# Substitutions in a nanobody against a Nocardioides humi thioredoxin family protein

The target is a thioredoxin family protein from Nocardioides humi.

Target sequence: MSRGVRSATDRDFADLVLGAATPVLVCFHRGAPAADELDVLARDLPWLTCVRIDMDRWPRTAASYRVTEAPTLVLFQRGAPVLTLAAGQQPTLVRRTVEALAPRP

Starting nanobody, numbered sequentially along the chain: QVQLQESGGGLVQAGGSLRLSCAASGSITSSDVPTWYRQAPGKQREWVATMFSDGDVSYASSVEGRFTLSRDNAKNTVYLQMNSLKPEDTAVYYCNLYKEGELYWGQGTQVTVSS

Co-folded model of the target and the binder:
Amino acid sequence: MSRGVRSATDRDFADLVLGAATPVLVCFHRGAPAADELDVLARDLPWLTCVRIDMDRWPRTAASYRVTEAPTLVLFQRGAPVLTLAAGQQPTLVRRTVEALAPRP
Amino acid sequence: QVQLQESGGGLVQAGGSLRLSCAASGSITSSDVPTWYRQAPGKQREWVATMFSDGDVSYASSVEGRFTLSRDNAKNTVYLQMNSLKPEDTAVYYCNLYKEGELYWGQGTQVTVSS
Repeated sequence: MSRGVRSATDRDFADLVLGAATPVLVCFHRGAPAADELDVLARDLPWLTCVRIDMDRWPRTAASYRVTEAPTLVLFQRGAPVLTLAAGQQPTLVRRTVEALAPRP
Repeated sequence: QVQLQESGGGLVQAGGSLRLSCAASGSITSSDVPTWYRQAPGKQREWVATMFSDGDVSYASSVEGRFTLSRDNAKNTVYLQMNSLKPEDTAVYYCNLYKEGELYWGQGTQVTVSS
């Protein structure tokens, strides 16, 4: 588990993500997280809250937000999903898009 | 495609109750995720409550125990029952529906709670 990235469950997702005042980037993953890119983003964008959730263990959240593939990144702002990035996106494009929608305060 | 219309707002004294409605122009299914938000003057939009795809509802801590989100599928309508209202609940309340990967917003209904 990397520094700066929190793990969520179906039980605490609403408090960690929907109730957060800051932007939250959520990685939906299966099995061992492929977390290198999320760990880098959490380190390099410290104003961004980064969360991972295992969609096999906690399938309600993925189902509610129509996430069917892993890994999938969803950016939440003030409780709303504002951007979905499926697997296979280039890391630099992911970073630029997230920074544009969730800039340094 | 889906249009949402909120109603039921108004002026109420502290301790009172209101029921907000959010009528959808199309079908609401169990896969859809309705959410209520509120925005007080000069503040950012605040999450209030969400019904997840399994029917379970989560509430912001500021409203838990006082507010109840429910829906009536036959009427394609989502409700927010607000009890024990406080002046700090004063805001425009918006409903939102996350449906098939898209967000649909209502225009909001004003709730004013006087002391």

All structures here are predictions, and each outcome comes from comparing computed interfaces, with nothing measured experimentally.

1. V33I/Y59R/Y98F ranks far below the starting nanobody, which remains the reference. In the reference, binder V33 in CDR1 rests against target S64, binder Y98 in CDR3 lies against target Y65 and P81, and binder Y59 in CDR2 only grazes target D15. The mutant cannot be placed reliably on the target, so there are no new contacts to inspect. The extra bulk at 33, the new charge at 59 or the missing hydroxyl at 98 could each contribute.

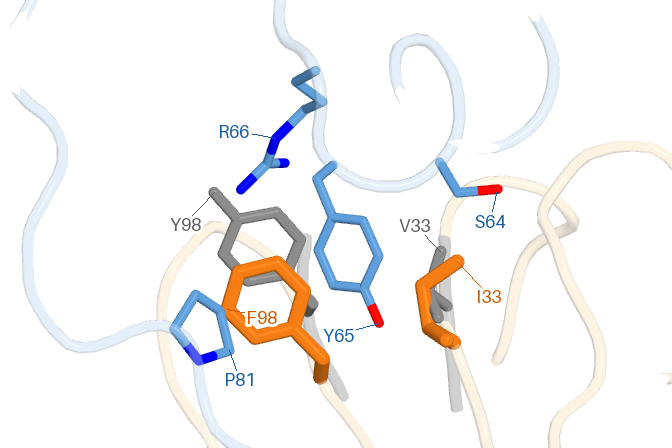
Binder substitutions Y98F and V33I near target S64, Y65, R66 and P81, with old side chains in gray, new ones in orange and target residues in blue. Each close-up shows one of several predicted models, with close polar atoms joined by dashes; the text counts only contacts that most of the models share.

2. With S31N/D56R/S58H, predicted binding is greatly improved, and this mutant becomes the reference. In CDR2, H58 settles against target A14, which the serine hardly reached. R56 gives up the aspartate's salt bridge to target R60 and hydrogen bonds to the backbone of target D10, leaving two positive charges close together. Binder D54 takes over the pairing with target R60, while binder F52 trades its contact with that arginine for one with target A14. N31 in CDR1 stays peripheral. The histidine's added contact is a plausible source of the gain, but the three effects cannot be separated.

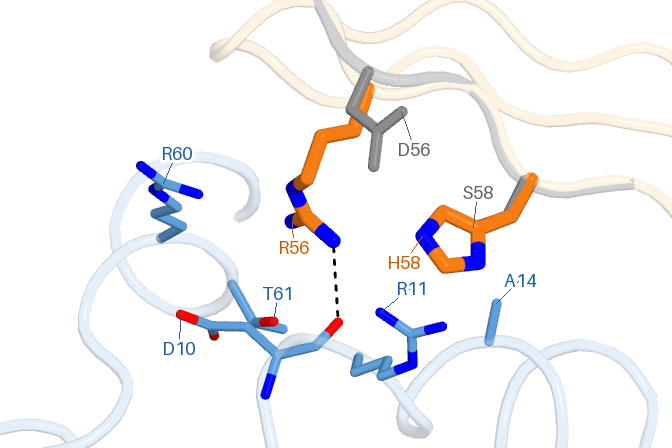
Binder substitutions D56R and S58H with target D10, R11, A14, R60 and T61.

3. F52L/E100R is predicted to be strongly deleterious and is not kept. The ring of binder F52 spans a largely nonpolar patch formed by target F13, A14, L18, S64 and Y65, whereas leucine reaches only S64 and Y65. In CDR3, E100 just brushes target R66, and its arginine replacement finds no stable partner. Poorer coverage of the patch is a likely cause, although reversing a charge near target R66 may also matter.

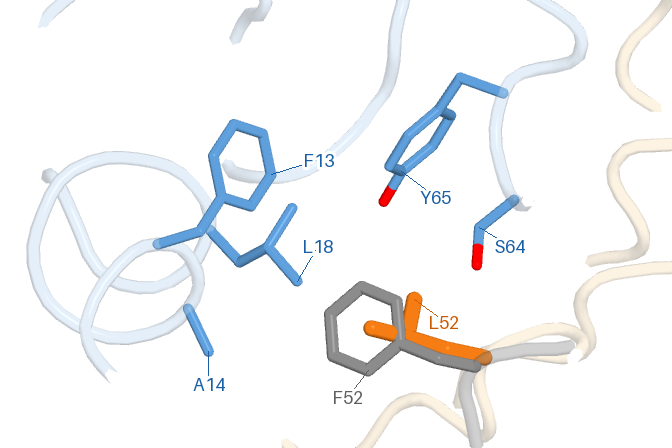
Binder substitution F52L among target F13, A14, L18, S64 and Y65.

4. The modelled interface deteriorates sharply with V33T/S53R/E100Y, so the reference stands. Binder T33 exchanges valine's nonpolar contact with target S64 for a hydrogen bond to its backbone. In CDR2, R53 keeps the backbone hydrogen bond to target S64 and adds one to the backbone of target A63, but it loses the serine's side-chain bond and brings a positive charge near target R66. Binder Y100 remains marginal, and binder F52 loses touch with target F13. Charge repulsion and a more polar residue at 33 may outweigh the new hydrogen bonds.

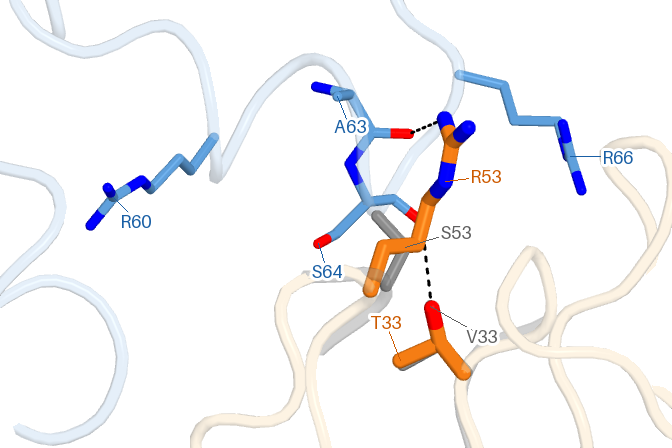
Binder substitutions S53R and V33T beside target R60, A63, S64 and R66.

5. V33P on its own ranks much worse and is dropped. Proline sits against target S64 just as valine does, so the contacts do not explain the loss. Proline restricts the backbone and removes an amide hydrogen, which may not suit this part of CDR1.

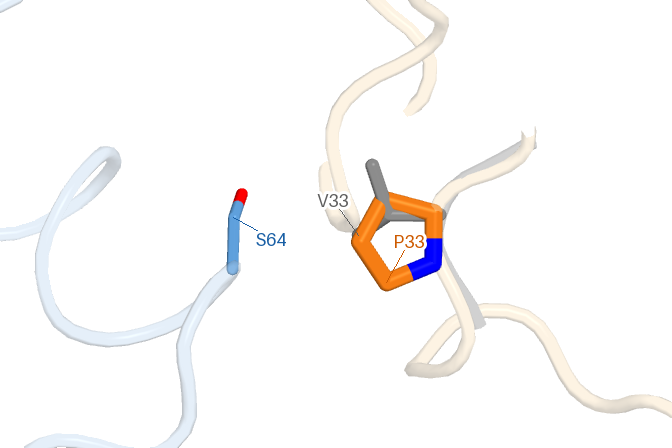
Binder substitution V33P next to target S64.

6. S53D/G101L ranks higher, and both substitutions enter the reference. Binder D53 preserves the serine's hydrogen bonding to target S64 and extends its contact to target A63. In CDR3, L101 lays a side chain against target R66, which glycine scarcely reached. Elsewhere, framework R45 gains a hydrogen bond to the backbone of target Q77, while binder F52 and D54 lose close packing with target F13 and R60, respectively. Either substitution could be responsible: an acid suits a surface flanked by arginines, and leucine can cover the aliphatic stem of an arginine.

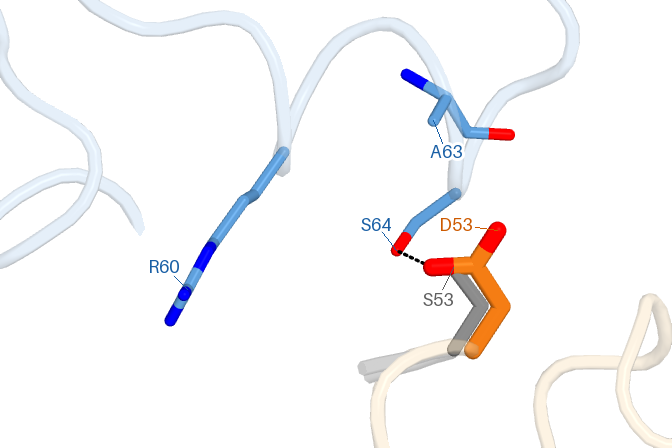
Binder substitution S53D with target R60, A63 and S64.

7. Predicted binding is greatly reduced for D53Q/L103E, which is set aside. In the reference, binder D53 hydrogen bonds to target S64, and L103 in CDR3 leans on target P81. No dependable binding geometry emerges for the mutant. Glutamate is probably a poor partner for a nonpolar proline ring, and the longer, neutral glutamine may not reproduce the aspartate's bonding.

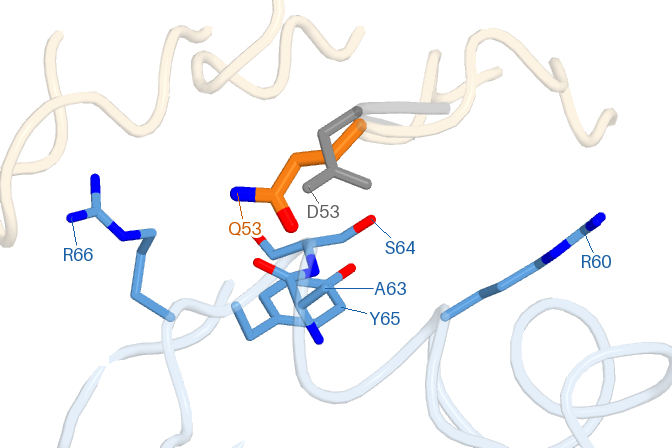
Binder substitution D53Q, superimposed on the reference pose, with target R60, A63, S64, Y65 and R66.

8. F52Y is predicted to be about neutral, and the reference keeps phenylalanine. Either ring contacts target S64 and Y65, but tyrosine meets target T61 in place of L18. Set beside the reduced reach of leucine in mutant 3, this suggests that the site suits an aromatic ring and accepts a hydroxyl without rewarding it.

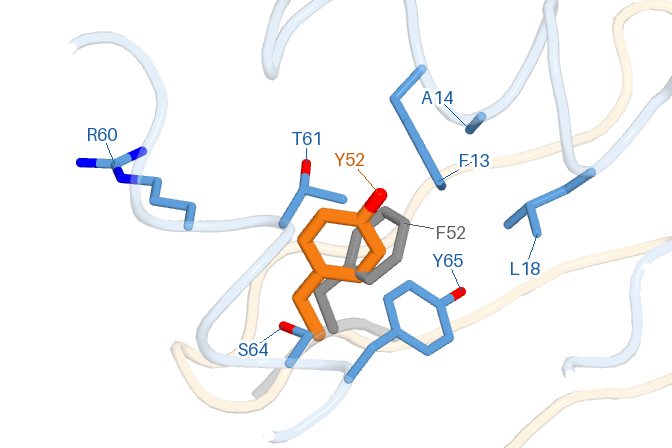
Binder substitution F52Y among target F13, A14, L18, R60, T61, S64 and Y65.

9. V33P, now in the background carrying D53 and L101, ranks lower and is not retained. This time proline keeps only a glancing contact with target S64, and binder F52 loses its contact with target Y65. A new salt bridge between binder D32 and target R66 evidently does not compensate. Proline is unfavorable in both backgrounds, whether or not it stays snug against the target, which points toward an effect on the loop's backbone.

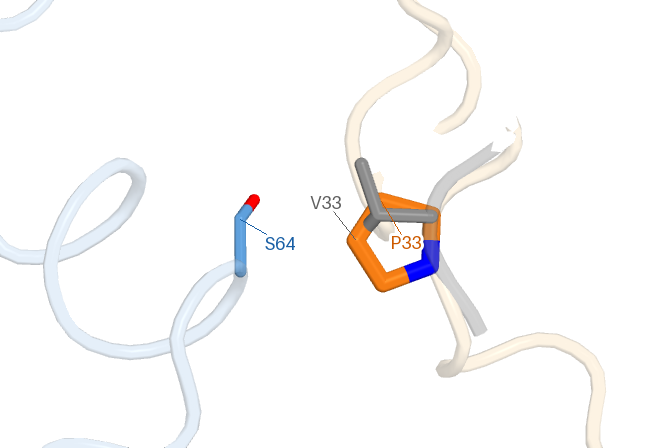
Binder substitution V33P and target S64.

10. D53F/H58N ranks far worse, leaving the reference unchanged. The mutant has no trustworthy placement, so only the old contacts offer a guide. Phenylalanine cannot supply the side-chain hydrogen bond that binder D53 makes to target S64, and asparagine offers less surface than binder H58 to target A14. Either loss could account for the result.

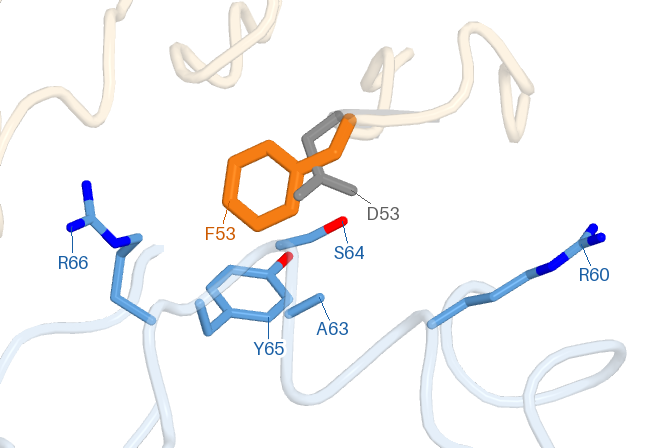
Binder substitution D53F, overlaid on the reference pose, with target R60, A63, S64, Y65 and R66.

11. With D53S/L103F the modelled interface deteriorates greatly, and neither substitution is kept. Binder S53 still hydrogen bonds to target S64 but no longer contacts target A63, and binder F103 meets target P81 as leucine did. These small differences do not readily explain so large a drop. The missing negative charge may count, or the rigid phenyl ring may fit less well than leucine.

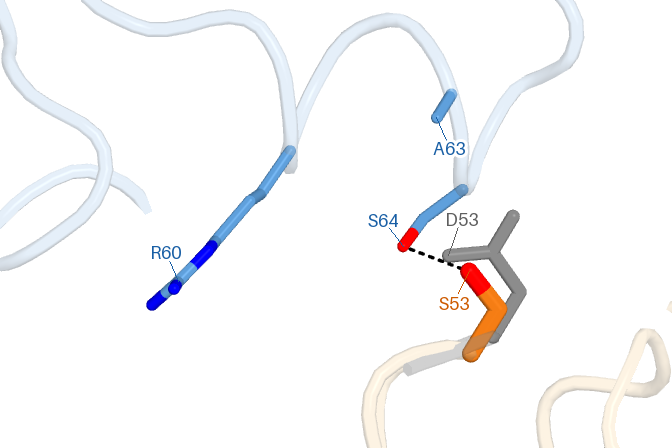
Binder substitution D53S beside target R60, A63 and S64.

12. T50G/F52Y/R56H is predicted to be highly deleterious and is discarded. In the reference, binder T50 and F52 share target L18, while binder R56 lies along target R60 and hydrogen bonds to the backbone of target D10. The mutant's position on the target is too uncertain to assign contacts. Since F52Y alone is about neutral, suspicion falls on the side chain removed at 50, the shorter one at 56, or the combination.

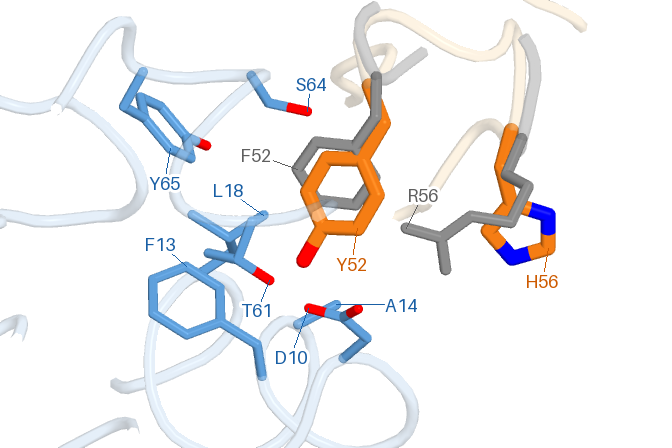
Binder substitutions F52Y and R56H with target D10, F13, A14, L18, T61, S64 and Y65.

13. D53W/Y59F ranks much lower, and the reference holds. No reliable complex is predicted. Tryptophan puts a large indole where a small acid hydrogen bonds to target S64, whereas Y59F only removes a hydroxyl from a residue that skims target D15. The tryptophan seems the likelier cause, though it is not tested alone.

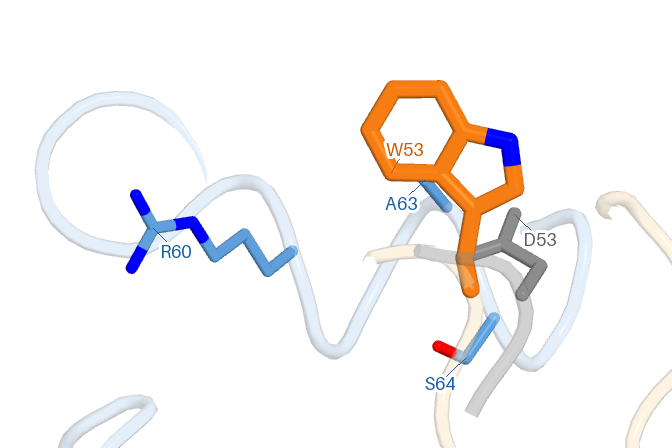
Binder substitution D53W near target R60, A63 and S64.

14. For T50L/F52M/Y98N, predicted binding is severely reduced, and nothing is carried forward. In the reference, binder T50 touches target L18, binder F52 covers target L18, S64 and Y65, and binder Y98 bridges target Y65 and P81. The mutant finds no convincing docked arrangement. Removing both aromatic rings around target Y65 plausibly undermines the center of the interface, and the larger residue at 50 may add strain.

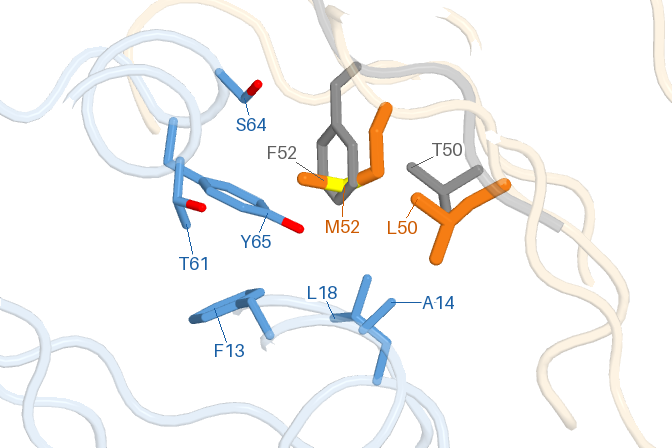
Binder substitutions F52M and T50L among target F13, A14, L18, T61, S64 and Y65.

15. R56E is predicted to be beneficial and joins the reference. Binder position 56 gives up its hydrogen bond to the backbone of target D10, but a close approach of like charges with target R60 becomes a salt bridge. Binder F52 and D54 also close in on that arginine. As a lone substitution, this shows that glutamate is favored over arginine here, probably through charge complementarity. It also hints that mutant 2 owes its gain to its other substitutions, although aspartate and glutamate are never compared directly.

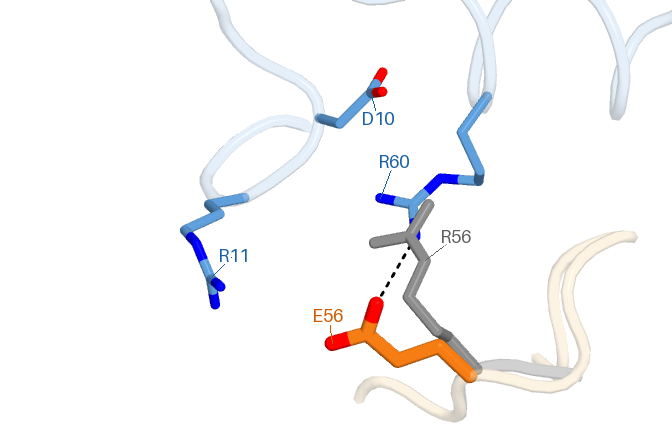
Binder substitution R56E with target D10, R11 and R60.

16. N31S/E100R/L101G ranks far worse and is not adopted. All three positions lie near target R66 in the reference: binder L101 rests against it, while binder N31 and E100 are at the edge of contact. The mutant cannot be docked with confidence. Serine at 31 and glycine at 101 both permit a defined complex in the starting nanobody, so the added positive charge may be compounding the loss of the leucine contact. E100R also appears in mutant 3, but never by itself.

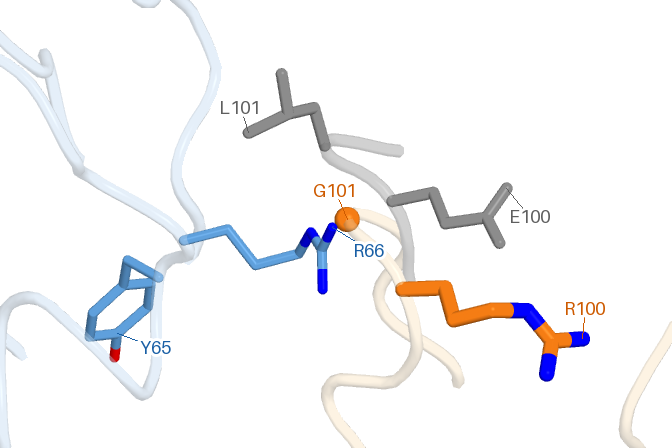
Binder substitutions L101G and E100R near target Y65 and R66.

The best design is mutant 15, which differs from the start by S31N/S53D/D56E/S58H/G101L. It ranks far above the starting nanobody, and its interface is predicted with confidence.

Final sequence: QVQLQESGGGLVQAGGSLRLSCAASGSITSNDVPTWYRQAPGKQREWVATMFDDGEVHYASSVEGRFTLSRDNAKNTVYLQMNSLKPEDTAVYYCNLYKELELYWGQGTQVTVSS

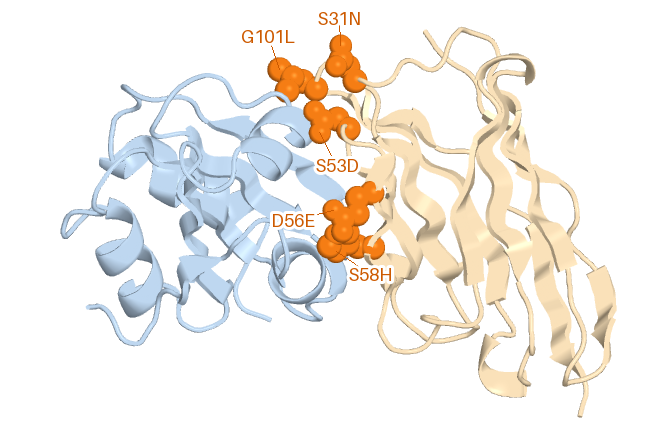
The whole final complex, with the target in pale blue, the binder in pale orange and the side chains that differ from the start as orange spheres.

Against this target, the predictions favor an aromatic and nonpolar center with an acidic CDR2 beside it. Binder F52, for which tyrosine serves about equally, covers target A14, R60, S64 and Y65. Binder W47 and T50 meet target L18, binder Y98 and L103 meet target P81, and binder V33 rests on target S64. Framework Y37, Q44 and R45 hold the target stretch from Q77 to A80, although they, like W47, are never varied.

The clearest predicted gain from a single substitution is glutamate over arginine at binder position 56, where it joins binder D54 in pairing with target R60. The higher-ranking designs also have a small hydrogen-bonding acid at 53 against target A63 and S64, histidine at 58 against target R11 and A14, and leucine at 101 against target R66, though each arrives with other substitutions.

The predictions disfavor proline at binder position 33 in both backgrounds tested. On the weaker evidence of combined substitutions, they also argue against long or bulky side chains at 53, nonaromatic residues at 52, arginine at 100, and replacing binder T50, Y98 or L103.